# A nanobody against an FeS cluster biogenesis protein

Target, an FeS cluster biogenesis domain-containing protein from Paenibacillus (possibly one domain of it): MQITLDQAAKEMISRQLGDQEGQLRLVYDTEGCGCYGITVLHIVNKPQPHDEKLLNDDFPFWVDPQHAVFYEDQLTLKGEPVTRSFKLSGQSQSYNLNMRLEDQR

Starting binder, a nanobody of 125 residues: EVQLVESGGGLVQPGGSLRLSCAASGFPFRDYSMAWFRQAPGKEREGVSGIIIRTDVTYYADSVKGRFTISSDNAKNTVYLQMNSLRPEDTAVYYCARSTNPYIYSLKPEKYAYWGKGTLVTVSS

A model of the two together, with the target as the first chain:
């Protein structure tokens, strides 16, 4: 499974990382809203013990393999600077059109 | 051994242009941020511009936005600073620096571990 970022996404993530180290974690969150899971992007200090690496040359990206089954093999992450949000999509569907980046460091 | 060698400094008139180069060696070039700093006589060293090599994300101090452009040539392990519309207040020794950690998006001098010896830029009529 791989994830490709546009330049806006790279800049927005880099700005949030700032001068502290961090890694990215794609999270399928089933808490909160209470109907279905929602995908969010976390900045973490380290991945969870069983996380698997997403193929990406820009940042260290991780996903829980139990949740990886919800996604297509090739993902695209686009940044939207005006709304400070991201669009996560695959080849055949969108997973979140207004995804937030949450700094959990 | 990490080495950073600046070049391209000199004397230029106000409104002129210069291009600085920083040749880097001794470390995995793509794994770090590189930045330009400057220090005028009697002043503290200040950040000018930075680049995260792996992602090509660039950032600038407000005082140079729109006039200066940072770039890199990964095949040559070299970072450039194109300085346009130069002003007398841009007169300083310019230093190339490498970040302490990957993915640094900061112009704080304490986030940089290795420094070149500098190249002098003088903007005067």

The site combines a helical face of the target (Gln7, Lys10, Glu11, Ser14, Arg15, Leu17) with two loops, Gly18 to Glu21 and Asp57 to Pro60. The nanobody's CDR2 lies against the helix and target Asp57 to Phe59, while CDR3 reaches the helix end and both loops. Residues are numbered sequentially along each chain, without an antibody numbering scheme.

Every structure and binding verdict here comes from computation, and none from experiment. Each design is compared with the baseline, the best design up to that point.

## CDR3 at the end of the helix

D56Q + Y105R + K108G is predicted to bind far worse than the starting design. Before the change, binder Asp56 makes a backbone hydrogen bond to target Gln7, and binder Lys108 forms a salt bridge with target Asp19. Binder Tyr105 rests on target Ser14, Arg15 and Gly18, hydrogen-bonding to Arg15 and, backbone to backbone, to Gly18. Glycine cannot make the salt bridge, and the new arginine may repel Arg15, but the variant has no reliable pose in which to check this.

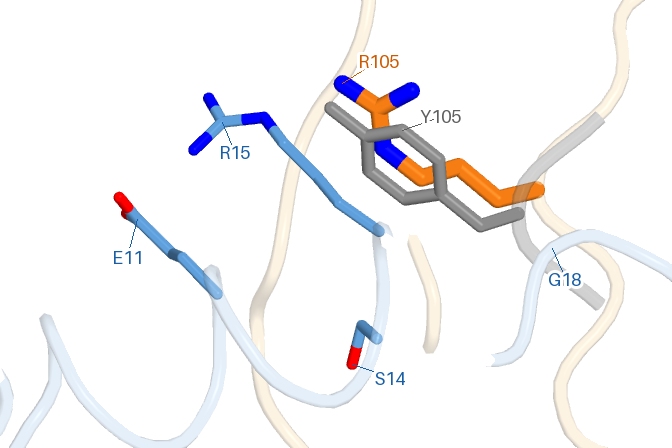
Y105R beside target Glu11, Ser14, Arg15 and Gly18, with the old side chain gray, the new one orange and target residues blue. Each close-up shows one of several predicted models, with close polar atoms joined by dashes; the discussion ignores those that don't recur across predictions.

With Y103S + Y105V, computed binding also drops steeply. Binder Tyr103 ordinarily covers target Asp58, Phe59 and Pro60 and hydrogen-bonds to the Asp58 backbone. Two broad rings give way to small side chains, and the model no longer places the nanobody with confidence. Either mutation, or both, could be responsible.

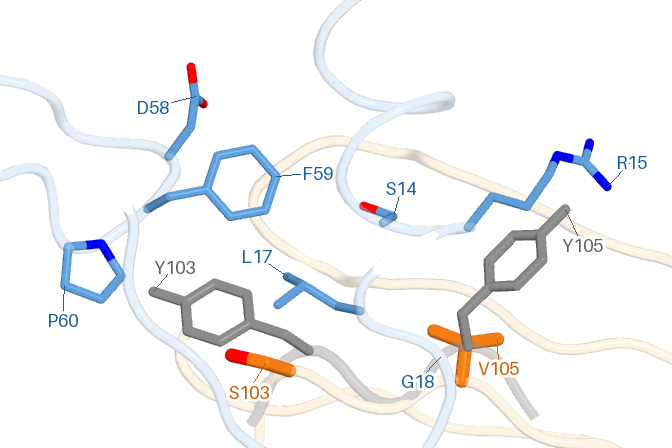
Y103S + Y105V laid onto the baseline pose, near target Ser14, Arg15, Gly18 and Asp58 to Pro60.

N101Q + Y105F scores below the baseline. Binder Asn101 lies against target Glu21, and the longer glutamine adds a hydrogen bond to it. Phe105 preserves tyrosine's packing and backbone bond but, having no hydroxyl, loses the hydrogen bond to target Arg15. That loss is a plausible cause, though the glutamine may contribute.

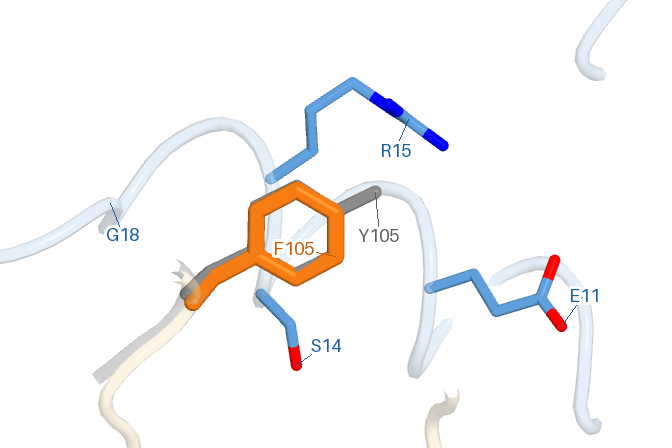
Y105F with target Glu11, Ser14, Arg15 and Gly18.

Y105H alone is predicted to diminish binding. Histidine also keeps the packing on target Ser14, Arg15 and Gly18 and the backbone bond, yet its shorter side chain makes no hydrogen bond to Arg15. Two different rings now share the same deficit, which suggests that tyrosine's hydroxyl matters.

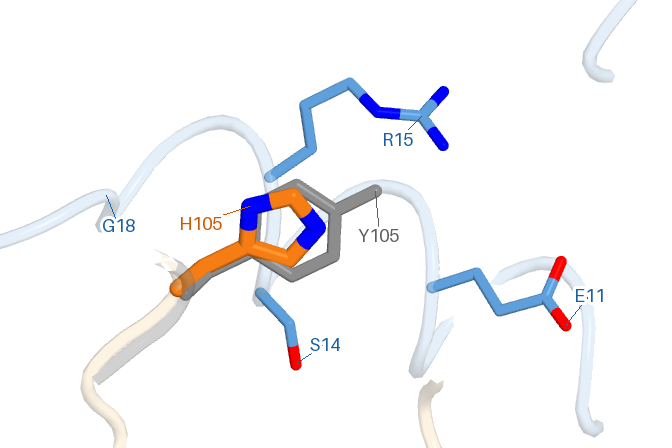
Y105H against target Glu11, Ser14, Arg15 and Gly18.

Y103W + Y105W + K111D is expected to be a much weaker binder, and it yields no dependable pose. The tryptophans are bulkier than the tyrosines they replace and lack their hydroxyls. Binder Lys111 had rested against target Asp19, so an aspartate there would bring like charges together. Crowding and repulsion are both possible.

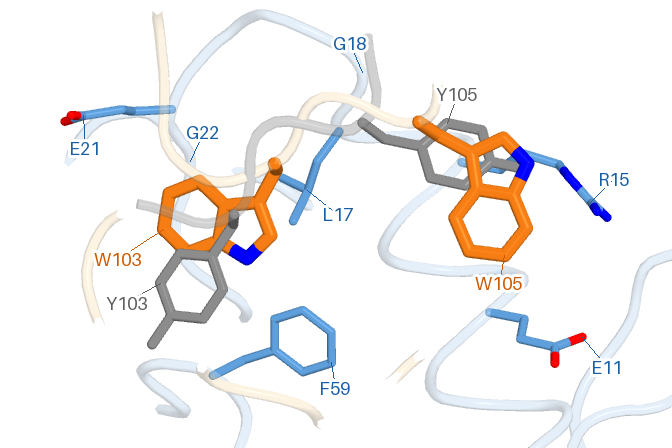
Y103W + Y105W among target Glu11, Arg15, Leu17, Gly18, Glu21 and Phe59.

## CDR2 and CDR3 across the helix and loops

V57I + S99G scores far below the baseline, still the starting design. Binder Val57 fits against Lys10, Glu11 and Ser14 on the target helix, whereas binder Ser99 has no lasting contact with the target. The contacts do not explain why such modest changes leave the pose uncertain. Isoleucine's extra carbon may not fit, or glycine may loosen CDR3.

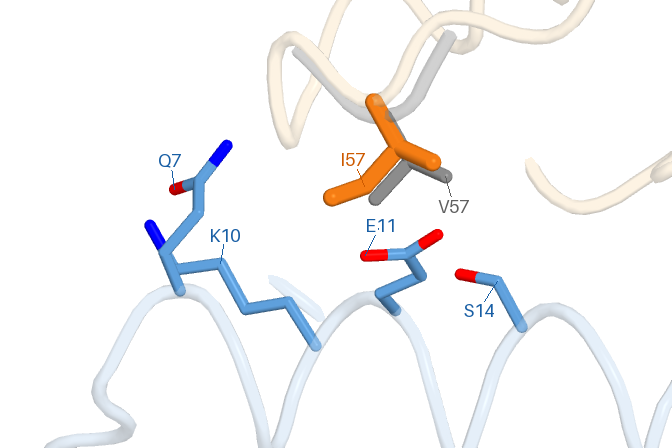
V57I facing target Gln7, Lys10, Glu11 and Ser14.

Computed binding goes down sharply for Y103H + Y105L + S106D, with no trustworthy placement of the nanobody. Both tyrosines are lost, along with their hydroxyls. Binder Ser106 only grazes target Asp19, but an aspartate in its place would add negative charge beside an acidic loop.

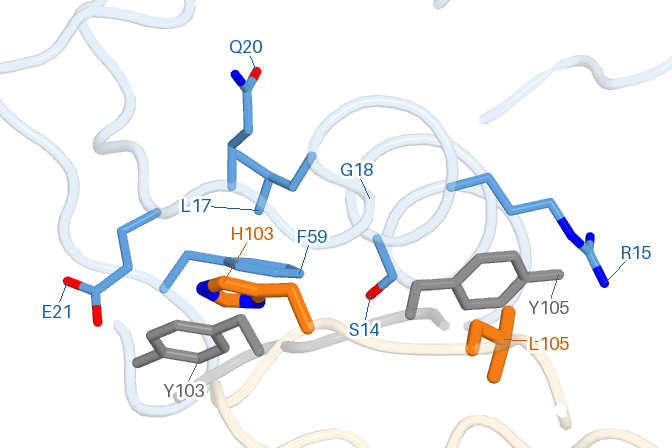
Y103H + Y105L near target Ser14, Arg15, Leu17, Gly18, Glu21 and Phe59.

V57Y + N101H is likewise predicted to bind much worse. It puts a large ring where the compact binder Val57 meets the helix, and another where binder Asn101 meets target Glu21. A poor steric fit is a reasonable guess, but no convincing complex emerges to locate it.

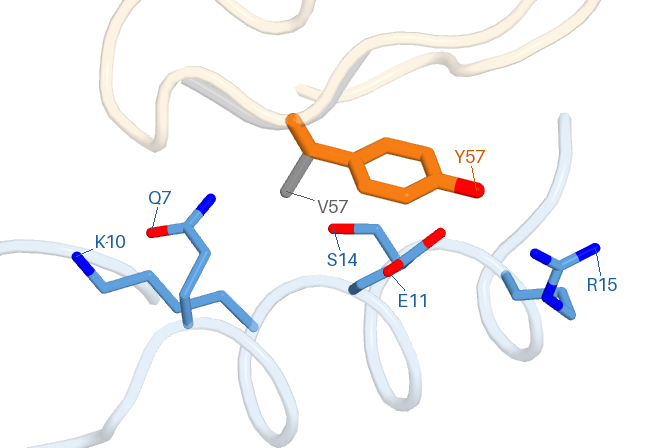
V57Y laid onto the baseline pose, beside target Gln7, Lys10, Glu11, Ser14 and Arg15.

For I52R + R54Y + S106N, the prediction is a large loss of binding and an unresolved pose. Binder Arg54 lies along target Asp57 and Asp58, with a salt bridge to Asp57 and a hydrogen bond to its backbone. Tyrosine cannot supply that charge. Binder Ile52 and Ser106 merely brush target Ser14 and Asp19, respectively, although a long arginine at 52 could still crowd the interface.

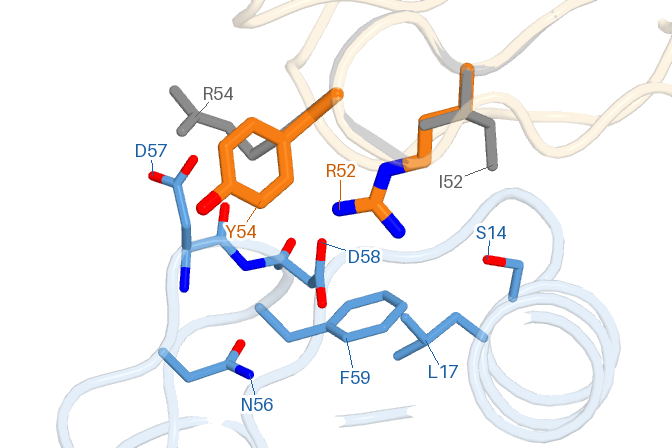
R54Y + I52R laid onto the baseline pose, near target Ser14, Leu17 and Asn56 to Phe59.

V57Q + I104K + Y105Q is expected to bind far more weakly. Polar, flexible side chains replace binder Val57 and Tyr105 on the helix and binder Ile104 against target Asp19. Lysine might seem a good partner for Asp19, but the model finds no firm arrangement, and any benefit cannot be separated from the other two mutations.

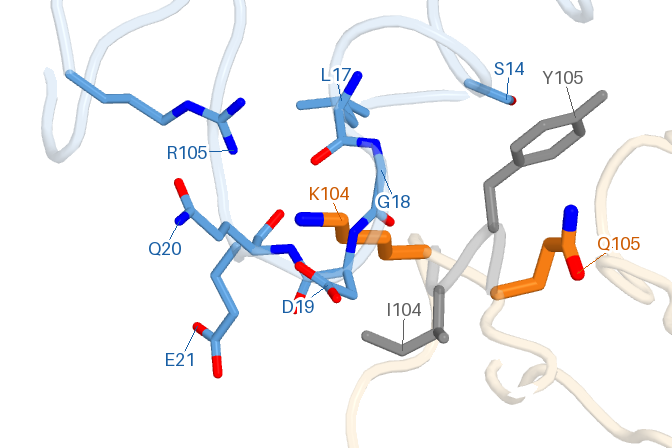
Y105Q + I104K laid onto the baseline pose, with target Ser14 and Leu17 to Glu21.

## The loops around target Glu21 and Phe59

M34I + N101L is predicted to bind better and becomes the baseline. Binder position 34, in CDR1, makes no persistent target contact as either residue. Leu101 lies against target Glu21 as asparagine did, while binder Tyr103 loses its hydrogen bond to the target Asp58 backbone. These contacts do not account for the gain. Leucine may suit the nonpolar stem of the glutamate, or Ile34 may act within the nanobody's fold.

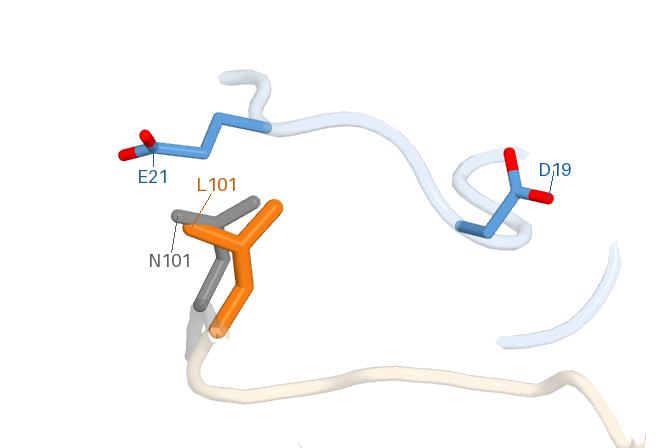
N101L next to target Asp19 and Glu21.

On this new baseline, L101P + K111E sends computed binding far down and leaves the pose in doubt. Proline removes the leucine that meets target Glu21 and restricts the CDR3 backbone. Glutamate at binder position 111 reverses the charge next to target Asp19, as the earlier aspartate did, so repulsion may contribute in both designs.

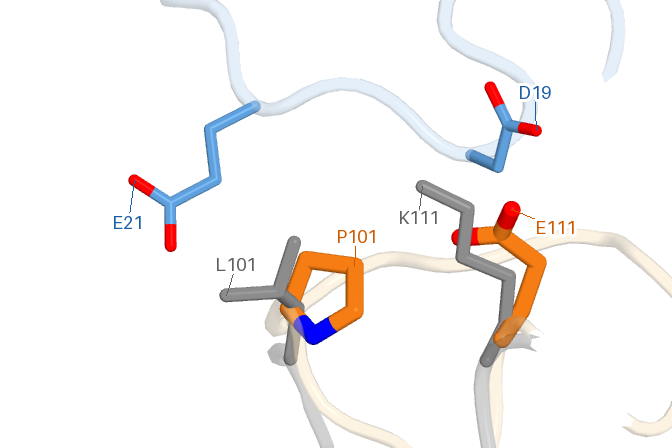
L101P + K111E with target Asp19 and Glu21.

Y103S by itself is predicted to boost binding, and it is carried forward. In the baseline it modifies, binder Tyr103 only skims target Gly18 and Asp58, so there is little to lose. Ser103 makes no consistent contact, but binder Ser106 gains a hydrogen bond to target Asp19. Removing a poorly seated ring may let CDR3 settle. The result also points toward Y105V as the liability in Y103S + Y105V, although the backgrounds differ.

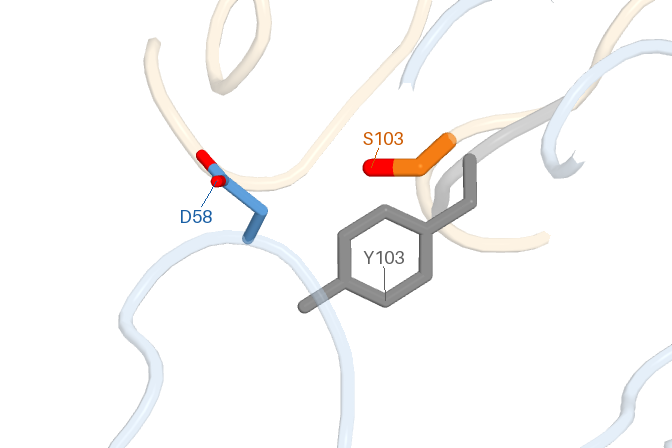
Y103S near target Asp58.

T55V + S103Y + I104N scores above the Ser103 baseline and replaces it. Binder Val55 keeps threonine's backbone hydrogen bond to target Gln7 and its packing on Lys10 and Asp58, and also reaches Phe59, a fitting neighbor for a nonpolar side chain. The restored Tyr103 now covers target Leu17, Asp58, Phe59 and Pro60 and regains its bond to the Asp58 backbone.

Binder Asn104 only grazes target Gly18 and Asp19, where isoleucine had pressed on Asp19, and binder Val57 recovers contact with target Ser14. No single mutation can take the credit, but the value of Tyr103 seems to depend on whether its surroundings let it sit properly.

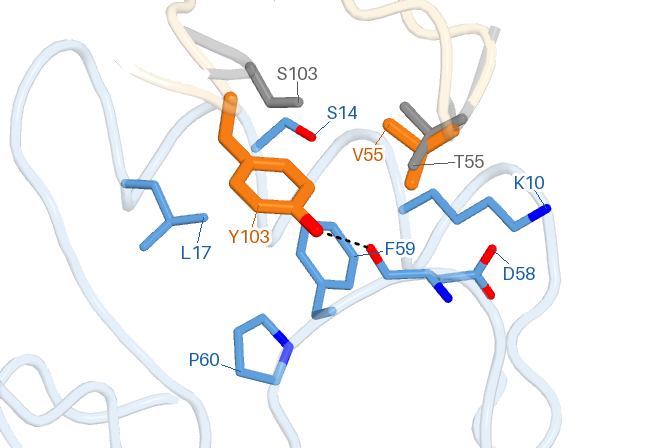
T55V + S103Y with target Lys10, Ser14, Leu17 and Asp58 to Pro60.

## The helical face and its acidic neighbors

R30K + Y105R + S106R is predicted to bind far worse than this baseline, with no credible pose. Binder Arg30 in CDR1, initially salt-bridged to target Asp57, hardly reaches it now, and lysine keeps the charge. The larger changes are in CDR3, where one arginine replaces the small Ser106 against target Asp19 and another replaces Tyr105 beside the positive target Arg15.

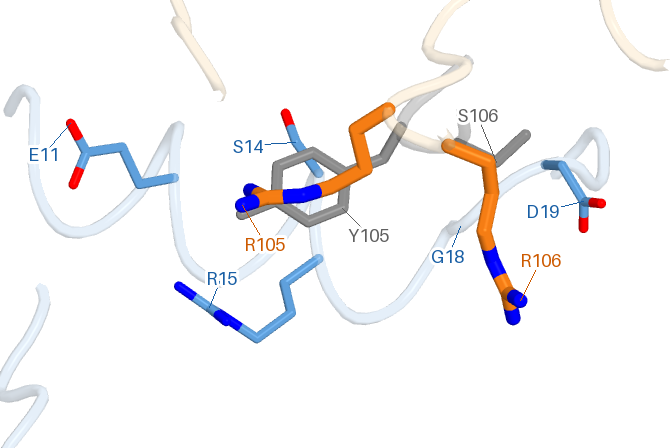
Y105R + S106R beside target Glu11, Ser14, Arg15, Gly18 and Asp19.

V57I + Y105R also brings a steep fall in computed binding. It alters both binder residues that pack around target Ser14, and the nanobody's position becomes uncertain. Each mutation has appeared before in a design that scored far lower, but neither has been tried alone, so their shares are unknown.

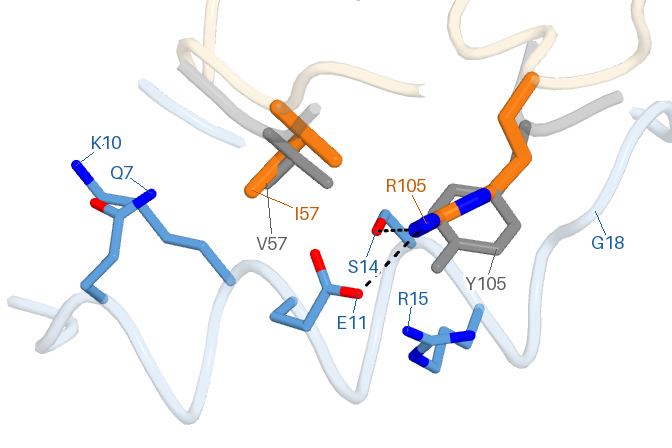
Y105R + V57I along target Gln7, Lys10, Glu11, Ser14, Arg15 and Gly18.

R54G + D56N + V57T is expected to be a much weaker binder and gives no settled pose. Glycine removes the binder Arg54 side chain that lies along target Asp57 and Asp58. Asparagine removes the charge of binder Asp56, although its backbone could in principle still bond to target Gln7. Threonine keeps the shape of binder Val57 but brings a hydroxyl into its packing against the helix.

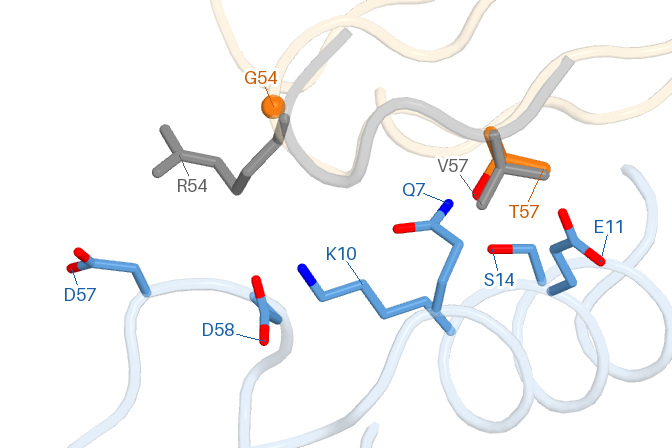
V57T + R54G laid onto the baseline pose, with target Gln7, Lys10, Glu11, Ser14, Asp57 and Asp58.

## What the target asks of a binder

The best design carries M34I + T55V + N101L + I104N. It has a confidently modelled interface and is predicted to bind far better than the start.

Final sequence: EVQLVESGGGLVQPGGSLRLSCAASGFPFRDYSIAWFRQAPGKEREGVSGIIIRVDVTYYADSVKGRFTISSDNAKNTVYLQMNSLRPEDTAVYYCARSTLPYNYSLKPEKYAYWGKGTLVTVSS

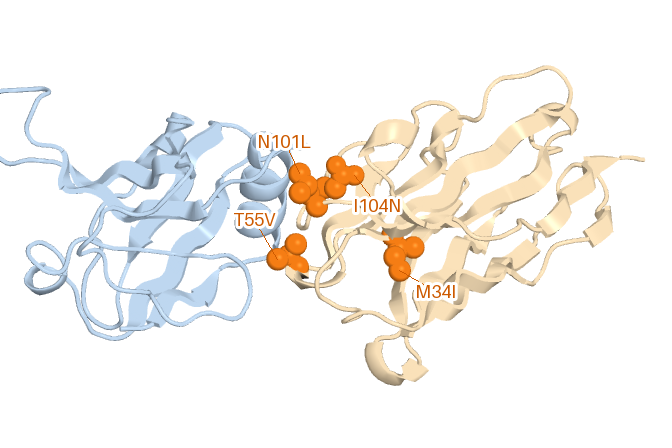
The final complex, with the target pale blue, the binder pale orange and side chains that differ from the start as orange spheres.

On the helix, the predictions favor tyrosine at binder position 105, with its ring on target Ser14, Arg15 and Gly18 and a hydrogen bond to Arg15. Every design that replaces it scores lower. They also favor a compact valine at binder position 57, though its replacements all come with other mutations. Binder positions 55 and 56 hold target Gln7 through backbone hydrogen bonds.

At the target's Asp57 to Pro60 loop, the favored arrangement is binder Arg54 along the acidic residues, with nonpolar Val55 and a well-seated Tyr103 against Phe59. Tyrosine there is conditional, since serine scores higher when the ring makes little contact. At the other loop, the best design sets binder Leu101 against target Gln20 and Glu21, and small Ser106 with positive Lys108 and Lys111 around Asp19.

The predictions argue against losing the Tyr105 hydroxyl and, less directly, against enlarging Val57, removing Arg54, placing arginine beside target Arg15 or bringing acidic side chains toward target Asp19.